The target is the FAD assembly factor SdhE from Legionellales.

Target sequence: MNQLARRAKIKWQCRRGMLELDLILDAFLKTHFENLSDKELASLETLLSYPDPVIYHWLLGHEDTLDSTEIRDIVNLISSSHQP

Starting minibinder sequence: SIVEKRKKKYKKIIDKINKLLEENKDKSELFRFILRSLRETLEDFYELADKDEYVKEMTDFIEKDYKDNFIKGLSDDGKKIILDLFEELLYDQ

The predicted pose of the binder on its target:
């Protein structure tokens, strides 16, 4: 039951009130969320702790400012979900 | 029962959201997206209405957060509508 609530909280935190970011994260949720590992969920929680402009910058493929390997992997997965 | 009261409340709010989506086809894409996102959350509450720990934990989490980030990009009118739906979820019986 704790895992069900944890996953729901993460989905809630993907709602940022910024449409372009919200649409990217929603596409990711619909595509990958149910199959994420515990490590990937933790990486996602860490990513979502950053300010919206930073998250958006990384998700548009500007990875040159991204220091964390763990965040880099989840950023790449999210970026791949919203592009054809 | 508490489960039936929960489901009735969630269904009532879902019906209001559906009416709002029907009446506001020309409103901003963000406003409509937030309505659809809230509807998804309420559908989860409806399906999990018998899971007391889930309902309490998610309700407590939403109560701490709903005024700040979720709606920050909306107009004042859009915020009012969404806030009224949250207050119905959180505080009405």
């Amino acid at each position: 039951m704790n895992q069900l609530a944890r996953r729901a909280k993460i989905k809630w935190q993907c709602r940022r009130g910024m449409l372009e970011l919200d649409l990217i994260l929603d596409a990711f949720l619909k595509t990958h969320f149910e199959n994420l590992s515990d490590k990937e969920l933790a990486s996602l929680e860490t990513l979502l702790s950053y300010p919206d402009p930073v998250i958006y910058h990384w998700l548009l493929g500007h990875e040159d400012t991204l220091d964390s390997t763990e965040i880099r992997d989840i950023v790449n997965l999210i970026s791949s979900s919203h592009q054809p | 029962s508490i489960v039936e009261k929960r489901k009735k409340k969630y269904k009532k709010i879902i019906d209001k959201i559906n009416k709002l989506l029907e009446e506001n086809k020309d409103k901003s894409e963000l406003f409509r997206f937030i309505l659809r996102s809230l509807r998804e959350t309420l559908e989860d509450f409806y399906e999990l209405a018998d899971k007391d720990e889930y309902v309490k934990e998610m309700t407590d989490f939403i109560e701490k957060d709903y005024k700040d980030n979720f709606i920050k990009g909306l107009s004042d009118d859009g915020k009012k509508i969404i806030l009224d739906l949250f207050e119905e979820l959180l505080y009405d019986q």

All structures and effects on binding described here come from computational prediction, not from measurement.

For the L48H/I62M variant, predicted affinity stays about level with the starting design. Binder His48, in helix 2, rests against target Leu4 as the leucine did, and binder Met62, in helix 3, takes over the isoleucine's contact with target Trp12. Both positions keep their partners, and the starting sequence remains the working design.

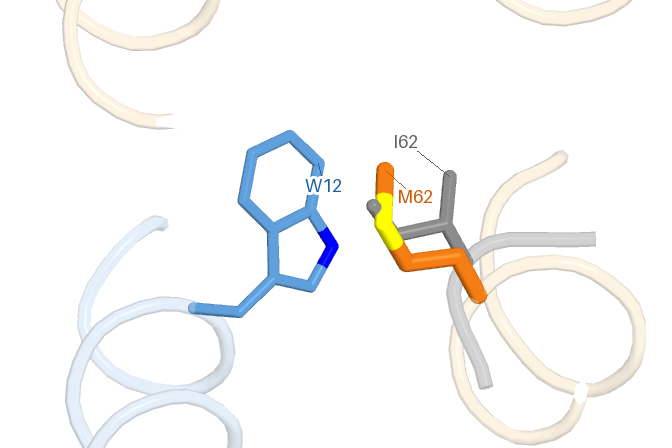
I62M beside target Trp12, with the old side chain in gray, the new one in orange and the target in blue. Here and below, any dashes link polar atoms that lie close in one sampled model; the text goes by what most predictions agree on, which may be fewer bonds.

The result for I62M/G78S is poorer predicted binding. Binder Met62 again meets target Trp12, while binder position 78, in helix 4, has no lasting target contact as glycine or serine. The contacts do not explain the decline, although the previous design's tolerance of Met62 casts suspicion on the serine. The pair is dropped.

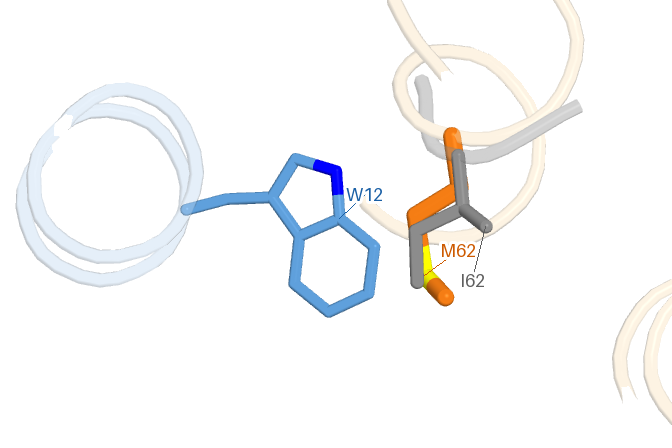
I62M next to target Trp12.

With E53I/F70M in place, modelled binding is essentially unchanged. In binder helix 3, position 53 only grazes the target's N-terminus before and after the edit. Binder Met70 lies against target Trp12 and Arg15 as the phenylalanine did, suggesting that a flexible nonpolar chain can stand in for the ring. Neither edit is kept.

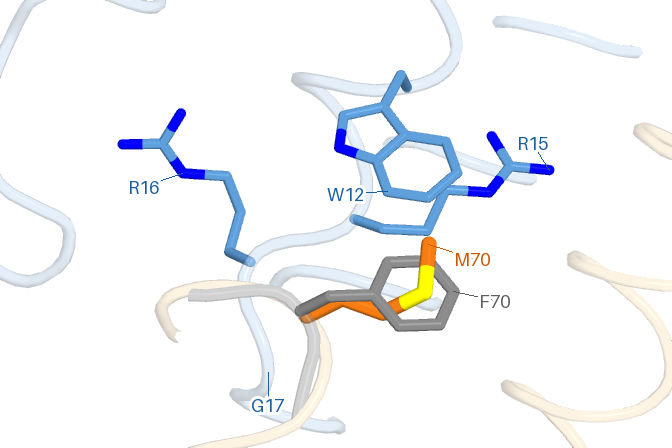
F70M with target Trp12, Arg15, Arg16 and Gly17.

The F33D/E40Q pair compromises predicted affinity. In binder helix 2, Phe33 covers target Arg15, Asp22, Leu23 and Asp26. Aspartate trades that broad contact for a salt bridge to Arg15 and puts a negative charge near Asp22, probably a poor exchange. Binder Gln40 escapes the glutamate's repulsion from target Asp26 but also loses its salt bridge to target Lys30. The working design stands.

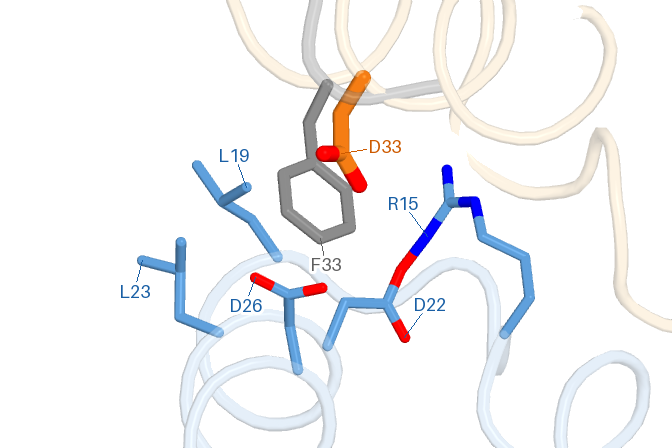
F33D among target Arg15, Leu19, Asp22, Leu23 and Asp26.

Against the target, I34T/L48H is predicted to perform better than the working design. Ile34, in binder helix 2, has no persistent target contact, whereas threonine both touches and hydrogen-bonds to target Arg15. Binder His48 stays on target Leu4, joined by binder Lys51. Binder Ser37 loses its own hydrogen bond to Arg15, and binder Lys72 and Gly73 let go of target Gly17. Since L48H appeared earlier in a neutral pair, the threonine hydroxyl is the likelier source of the gain, though it is not tested alone. Both edits are carried forward.

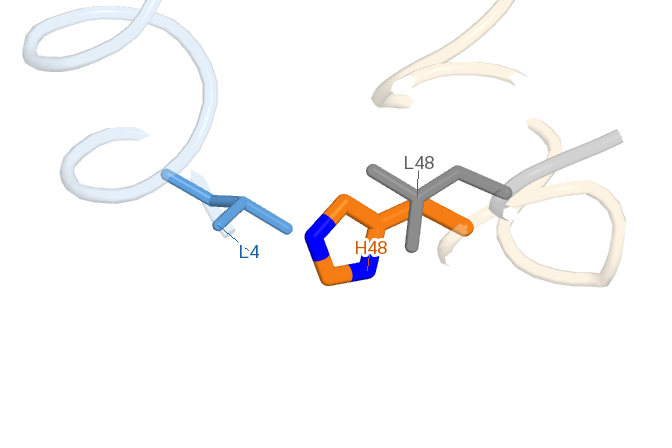
L48H beside target Leu4.

Compared with the new working design, E40A/L74F is much weaker in the prediction. Binder Ala40 gives up both the salt bridge to target Lys30 and the unfavorable approach to target Asp26. Position 74, in a binder loop, only brushes target Arg15 with either side chain. The lost charge pair may matter, as may fitting a bulkier ring into the loop, but the contacts leave the size of the drop unexplained. Both edits are discarded.

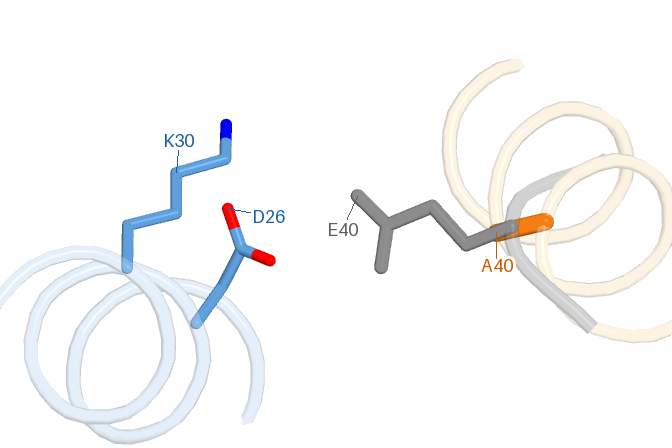
E40A with target Asp26 and Lys30.

For the S37V/I62M variant, predicted affinity rises. In binder helix 2, Val37 settles against target Arg15, which the serine now scarcely reaches, and binder Met62 keeps the contact with target Trp12. Binder Leu38 and Met58 also close in on Trp12, while binder Glu40 leaves target Asp26 and Lys30 to pair with target Lys11. Fuller nonpolar coverage of the tryptophan and arginine, together with the relieved repulsion, plausibly accounts for the gain. This becomes the working design.

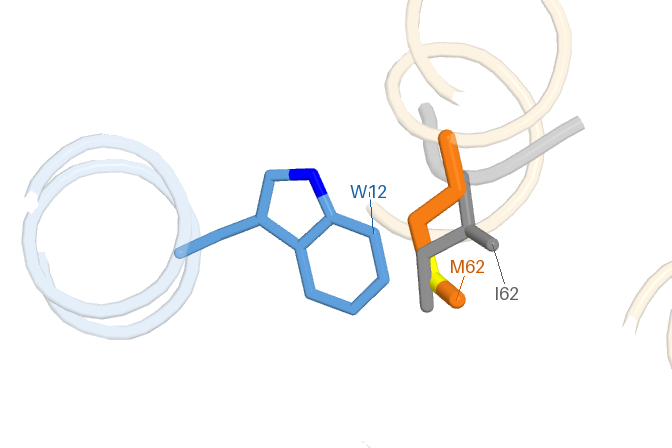
I62M against target Trp12.

The outcome for Y54H/M58I is much poorer predicted binding. Both positions lie in binder helix 3. His54 keeps target Leu4 and Ala5 and hydrogen-bonds to target Asn2, but loses the tyrosine's contact with target Ala8. Ile58 touches target Ala5 and Ala8, while the longer methionine spans Ala8, Lys9 and Trp12. The shorter side chains appear to cover this target helix less well, and the salt bridge from binder Asp44 to target Lys11 also disappears. The pair is rejected.

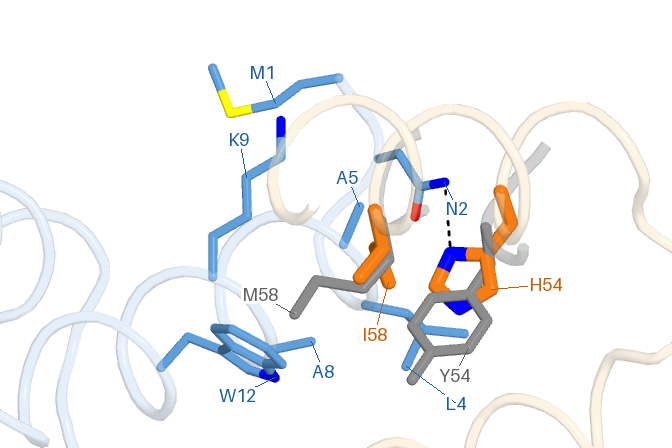
Y54H and M58I with target Met1, Asn2, Leu4, Ala5, Ala8, Lys9 and Trp12.

With F45L/H48N in place, modelled binding improves. Position 45, in binder helix 2, makes no sustained target contact as either residue, and binder Asn48 meets target Leu4 as the histidine did. Binder Thr34 gains close contact with target Arg15, while binder Lys51 leaves Leu4. These small shifts offer no clear explanation, though an adjustment within the binder is possible. Both edits enter the working design.

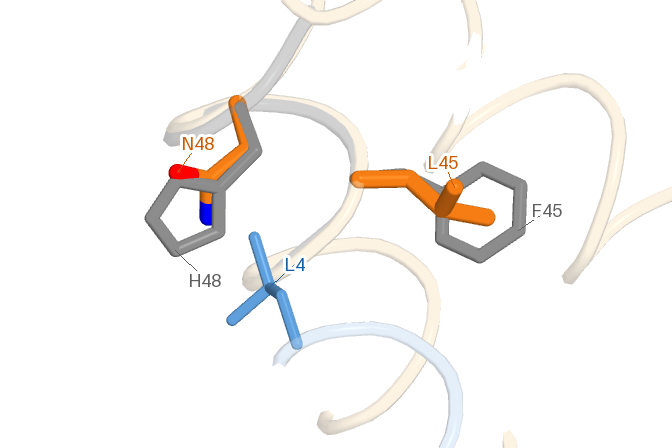
H48N and F45L, shown with target Leu4.

The D44I/Y54D pair sharply reduces predicted affinity. Ile44, in binder helix 2, replaces the salt bridge to target Lys11 with nonpolar contacts to target Leu4 and Ala8. Binder Asp54 hydrogen-bonds to target Asn2 but abandons the tyrosine's hold on target Leu4 and Ala5. Binder Val37 and Leu38 also part from target Arg15 and Trp12, respectively. Swapping the charged and nonpolar roles of the edited sites seems to unsettle the wider interface, and the edits are not retained.

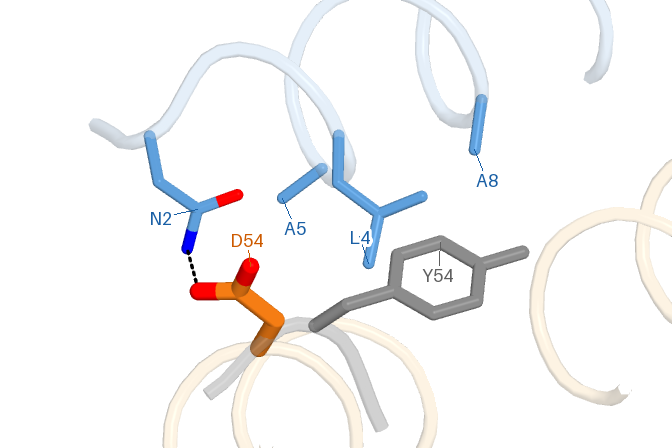
Y54D near target Asn2, Leu4, Ala5 and Ala8.

V37I/D65Q is predicted to perform far worse than the working design. Binder Ile37 reaches target Lys11 and Trp12 as well as Arg15, but binder Leu38 and Thr41 lose Trp12, which suggests crowding by the larger side chain. In binder helix 3, Gln65 touches Trp12 without the aspartate's hydrogen bond. Either change could be responsible, and neither is kept.

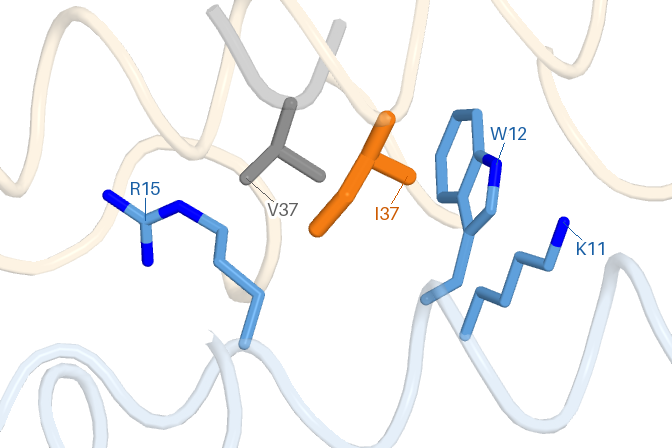
V37I with target Lys11, Trp12 and Arg15.

Relative to the working design, N48R/Y66F has weaker predicted binding. Binder Arg48 still touches target Leu4, and Phe66, in binder helix 3, loses the tyrosine's faint contact with target Trp12. Binder Glu57 even gains a salt bridge to target Lys9, so the contacts say little about the decline. Extra positive charge near a lysine- and arginine-rich target helix is one possible cost. The working design is unchanged.

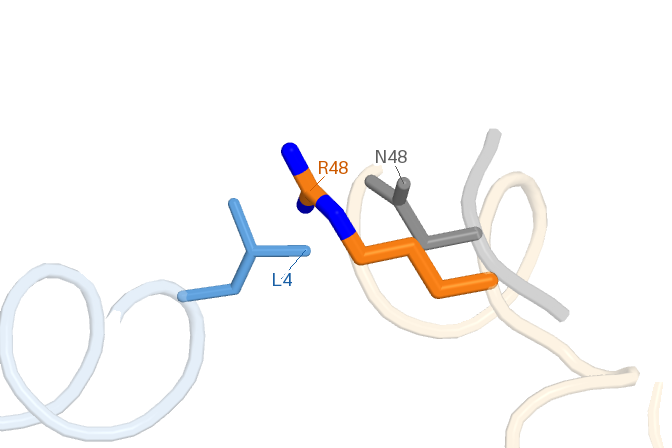
N48R next to target Leu4.

For the F61H/F70Q variant, predicted affinity falls steeply. In binder helix 3, Phe61 spans target Lys9, Trp12 and Gln13, whereas histidine retains only Lys9. Binder Gln70 loses the contacts with target Trp12 and Arg15, including a backbone hydrogen bond to the arginine, and binder Lys72 loses its salt bridge to target Asp52. The polar replacements probably strip away nonpolar surface that the tryptophan needs. Both are discarded.

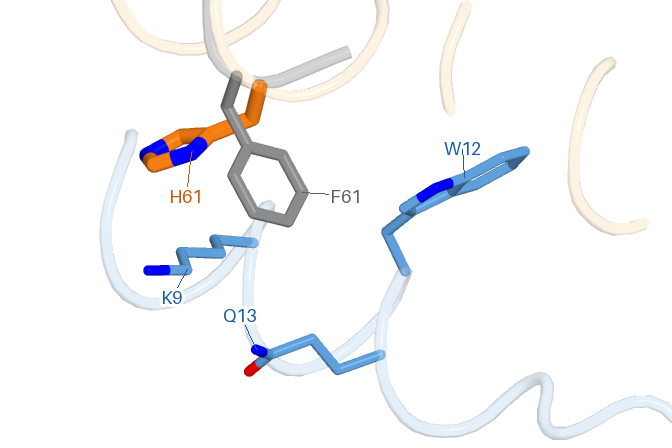
F61H with target Lys9, Trp12 and Gln13.

E57D/F70H yields much poorer binding in the model. Asp57, in binder helix 3, keeps target Ala5 and adds a salt bridge to target Lys9. Binder His70 preserves the phenylalanine's contacts with target Trp12 and Arg15 and adds a hydrogen bond to the Trp12 backbone. These gains do not explain the outcome. Burying a polar group at position 70 may be costly, which would fit the methionine and glutamine results. The pair is set aside.

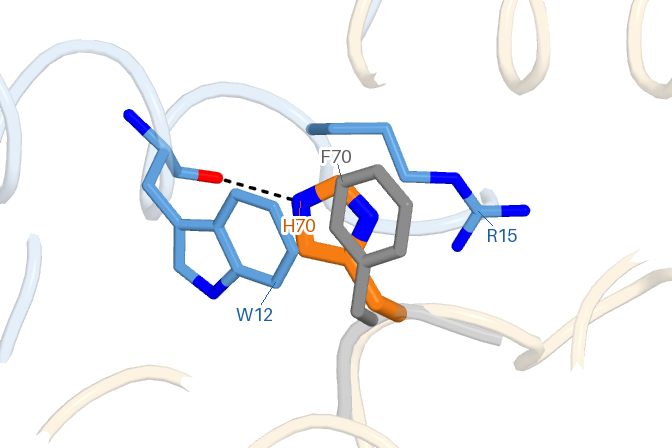
F70H beside target Trp12 and Arg15.

With Y54F/E57K in place, predicted binding drops markedly. Binder Phe54 holds target Leu4 and Ala5 and adds Ala8, while binder Lys57 keeps Ala5 and hydrogen-bonds to target Asn2. Again the contacts show no obvious loss. The charge reversal near target Lys9 may be unfavorable, or the tyrosine hydroxyl may matter. Neither edit is adopted.

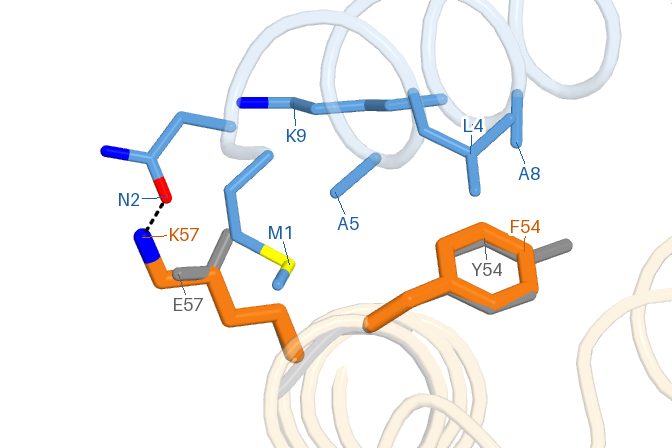
Y54F and E57K with target Met1, Asn2, Leu4, Ala5, Ala8 and Lys9.

The D65Y/Y66I pair severely compromises predicted affinity. Binder Tyr65 leans on target Trp12 without the aspartate's hydrogen bond, and binder Ile66 only skims that residue, as the tyrosine did. Binder Thr41 gains a hydrogen bond to Trp12, but binder Val37, Leu38 and Asp44 lose target Arg15, Trp12 and Lys11, respectively. As with glutamine, a larger residue at position 65 may disturb the fit around the tryptophan. The edits are dropped.

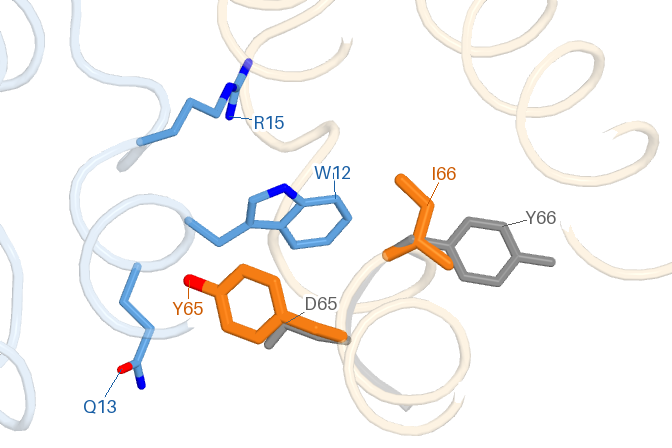
D65Y and Y66I with target Trp12, Gln13 and Arg15.

The best design overall carries I34T/S37V/F45L/L48N/I62M. It is predicted to bind far better than the starting design, and its interface is modelled with confidence.

Final sequence: SIVEKRKKKYKKIIDKINKLLEENKDKSELFRFTLRVLRETLEDLYENADKDEYVKEMTDFMEKDYKDNFIKGLSDDGKKIILDLFEELLYDQ

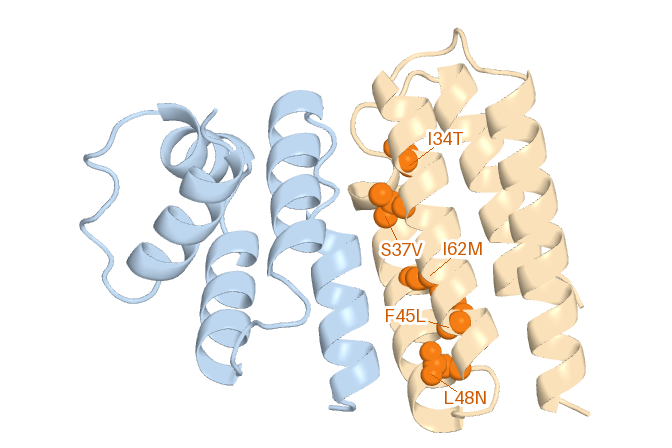
The final complex, with the target in pale blue, the binder in pale orange and side chains that differ from the start as orange spheres.

The predictions favor a binder that encloses target Trp12 and Arg15 with helices 2 and 3. Around Trp12, they favor a largely nonpolar lining of binder Leu38, Thr41, Met58, Phe61, Met62, Phe70 and Phe86, with Asp65 supplying a hydrogen bond. Methionine appears tolerable at position 70. At Arg15, they favor a broad ring at binder position 33, a small hydrogen-bonding threonine at 34 and a compact valine at 37. Binder Glu40 and Asp44 complement target Lys11, and binder Lys72 pairs with target Asp52. At the target's N-terminal end, the preferred binder residues are Tyr54 over Leu4 and Ala5, Glu57 against Ala5, and Asn48 beside Leu4.

Because every edit was made in a pair, the cautions for single positions are inferences. The predictions disfavor polar replacements for binder Phe33, Phe61 and Phe70, removal of the acids at 40, 44 and 65, added positive charge at 48 or 57, substitution of Tyr54, Glu57 or Tyr66, a shorter branched residue at 58 and anything larger than valine at 37. A new hydrogen bond or salt bridge is not in itself enough to improve predicted binding, particularly when it comes at the expense of the fit around target Trp12 and Arg15.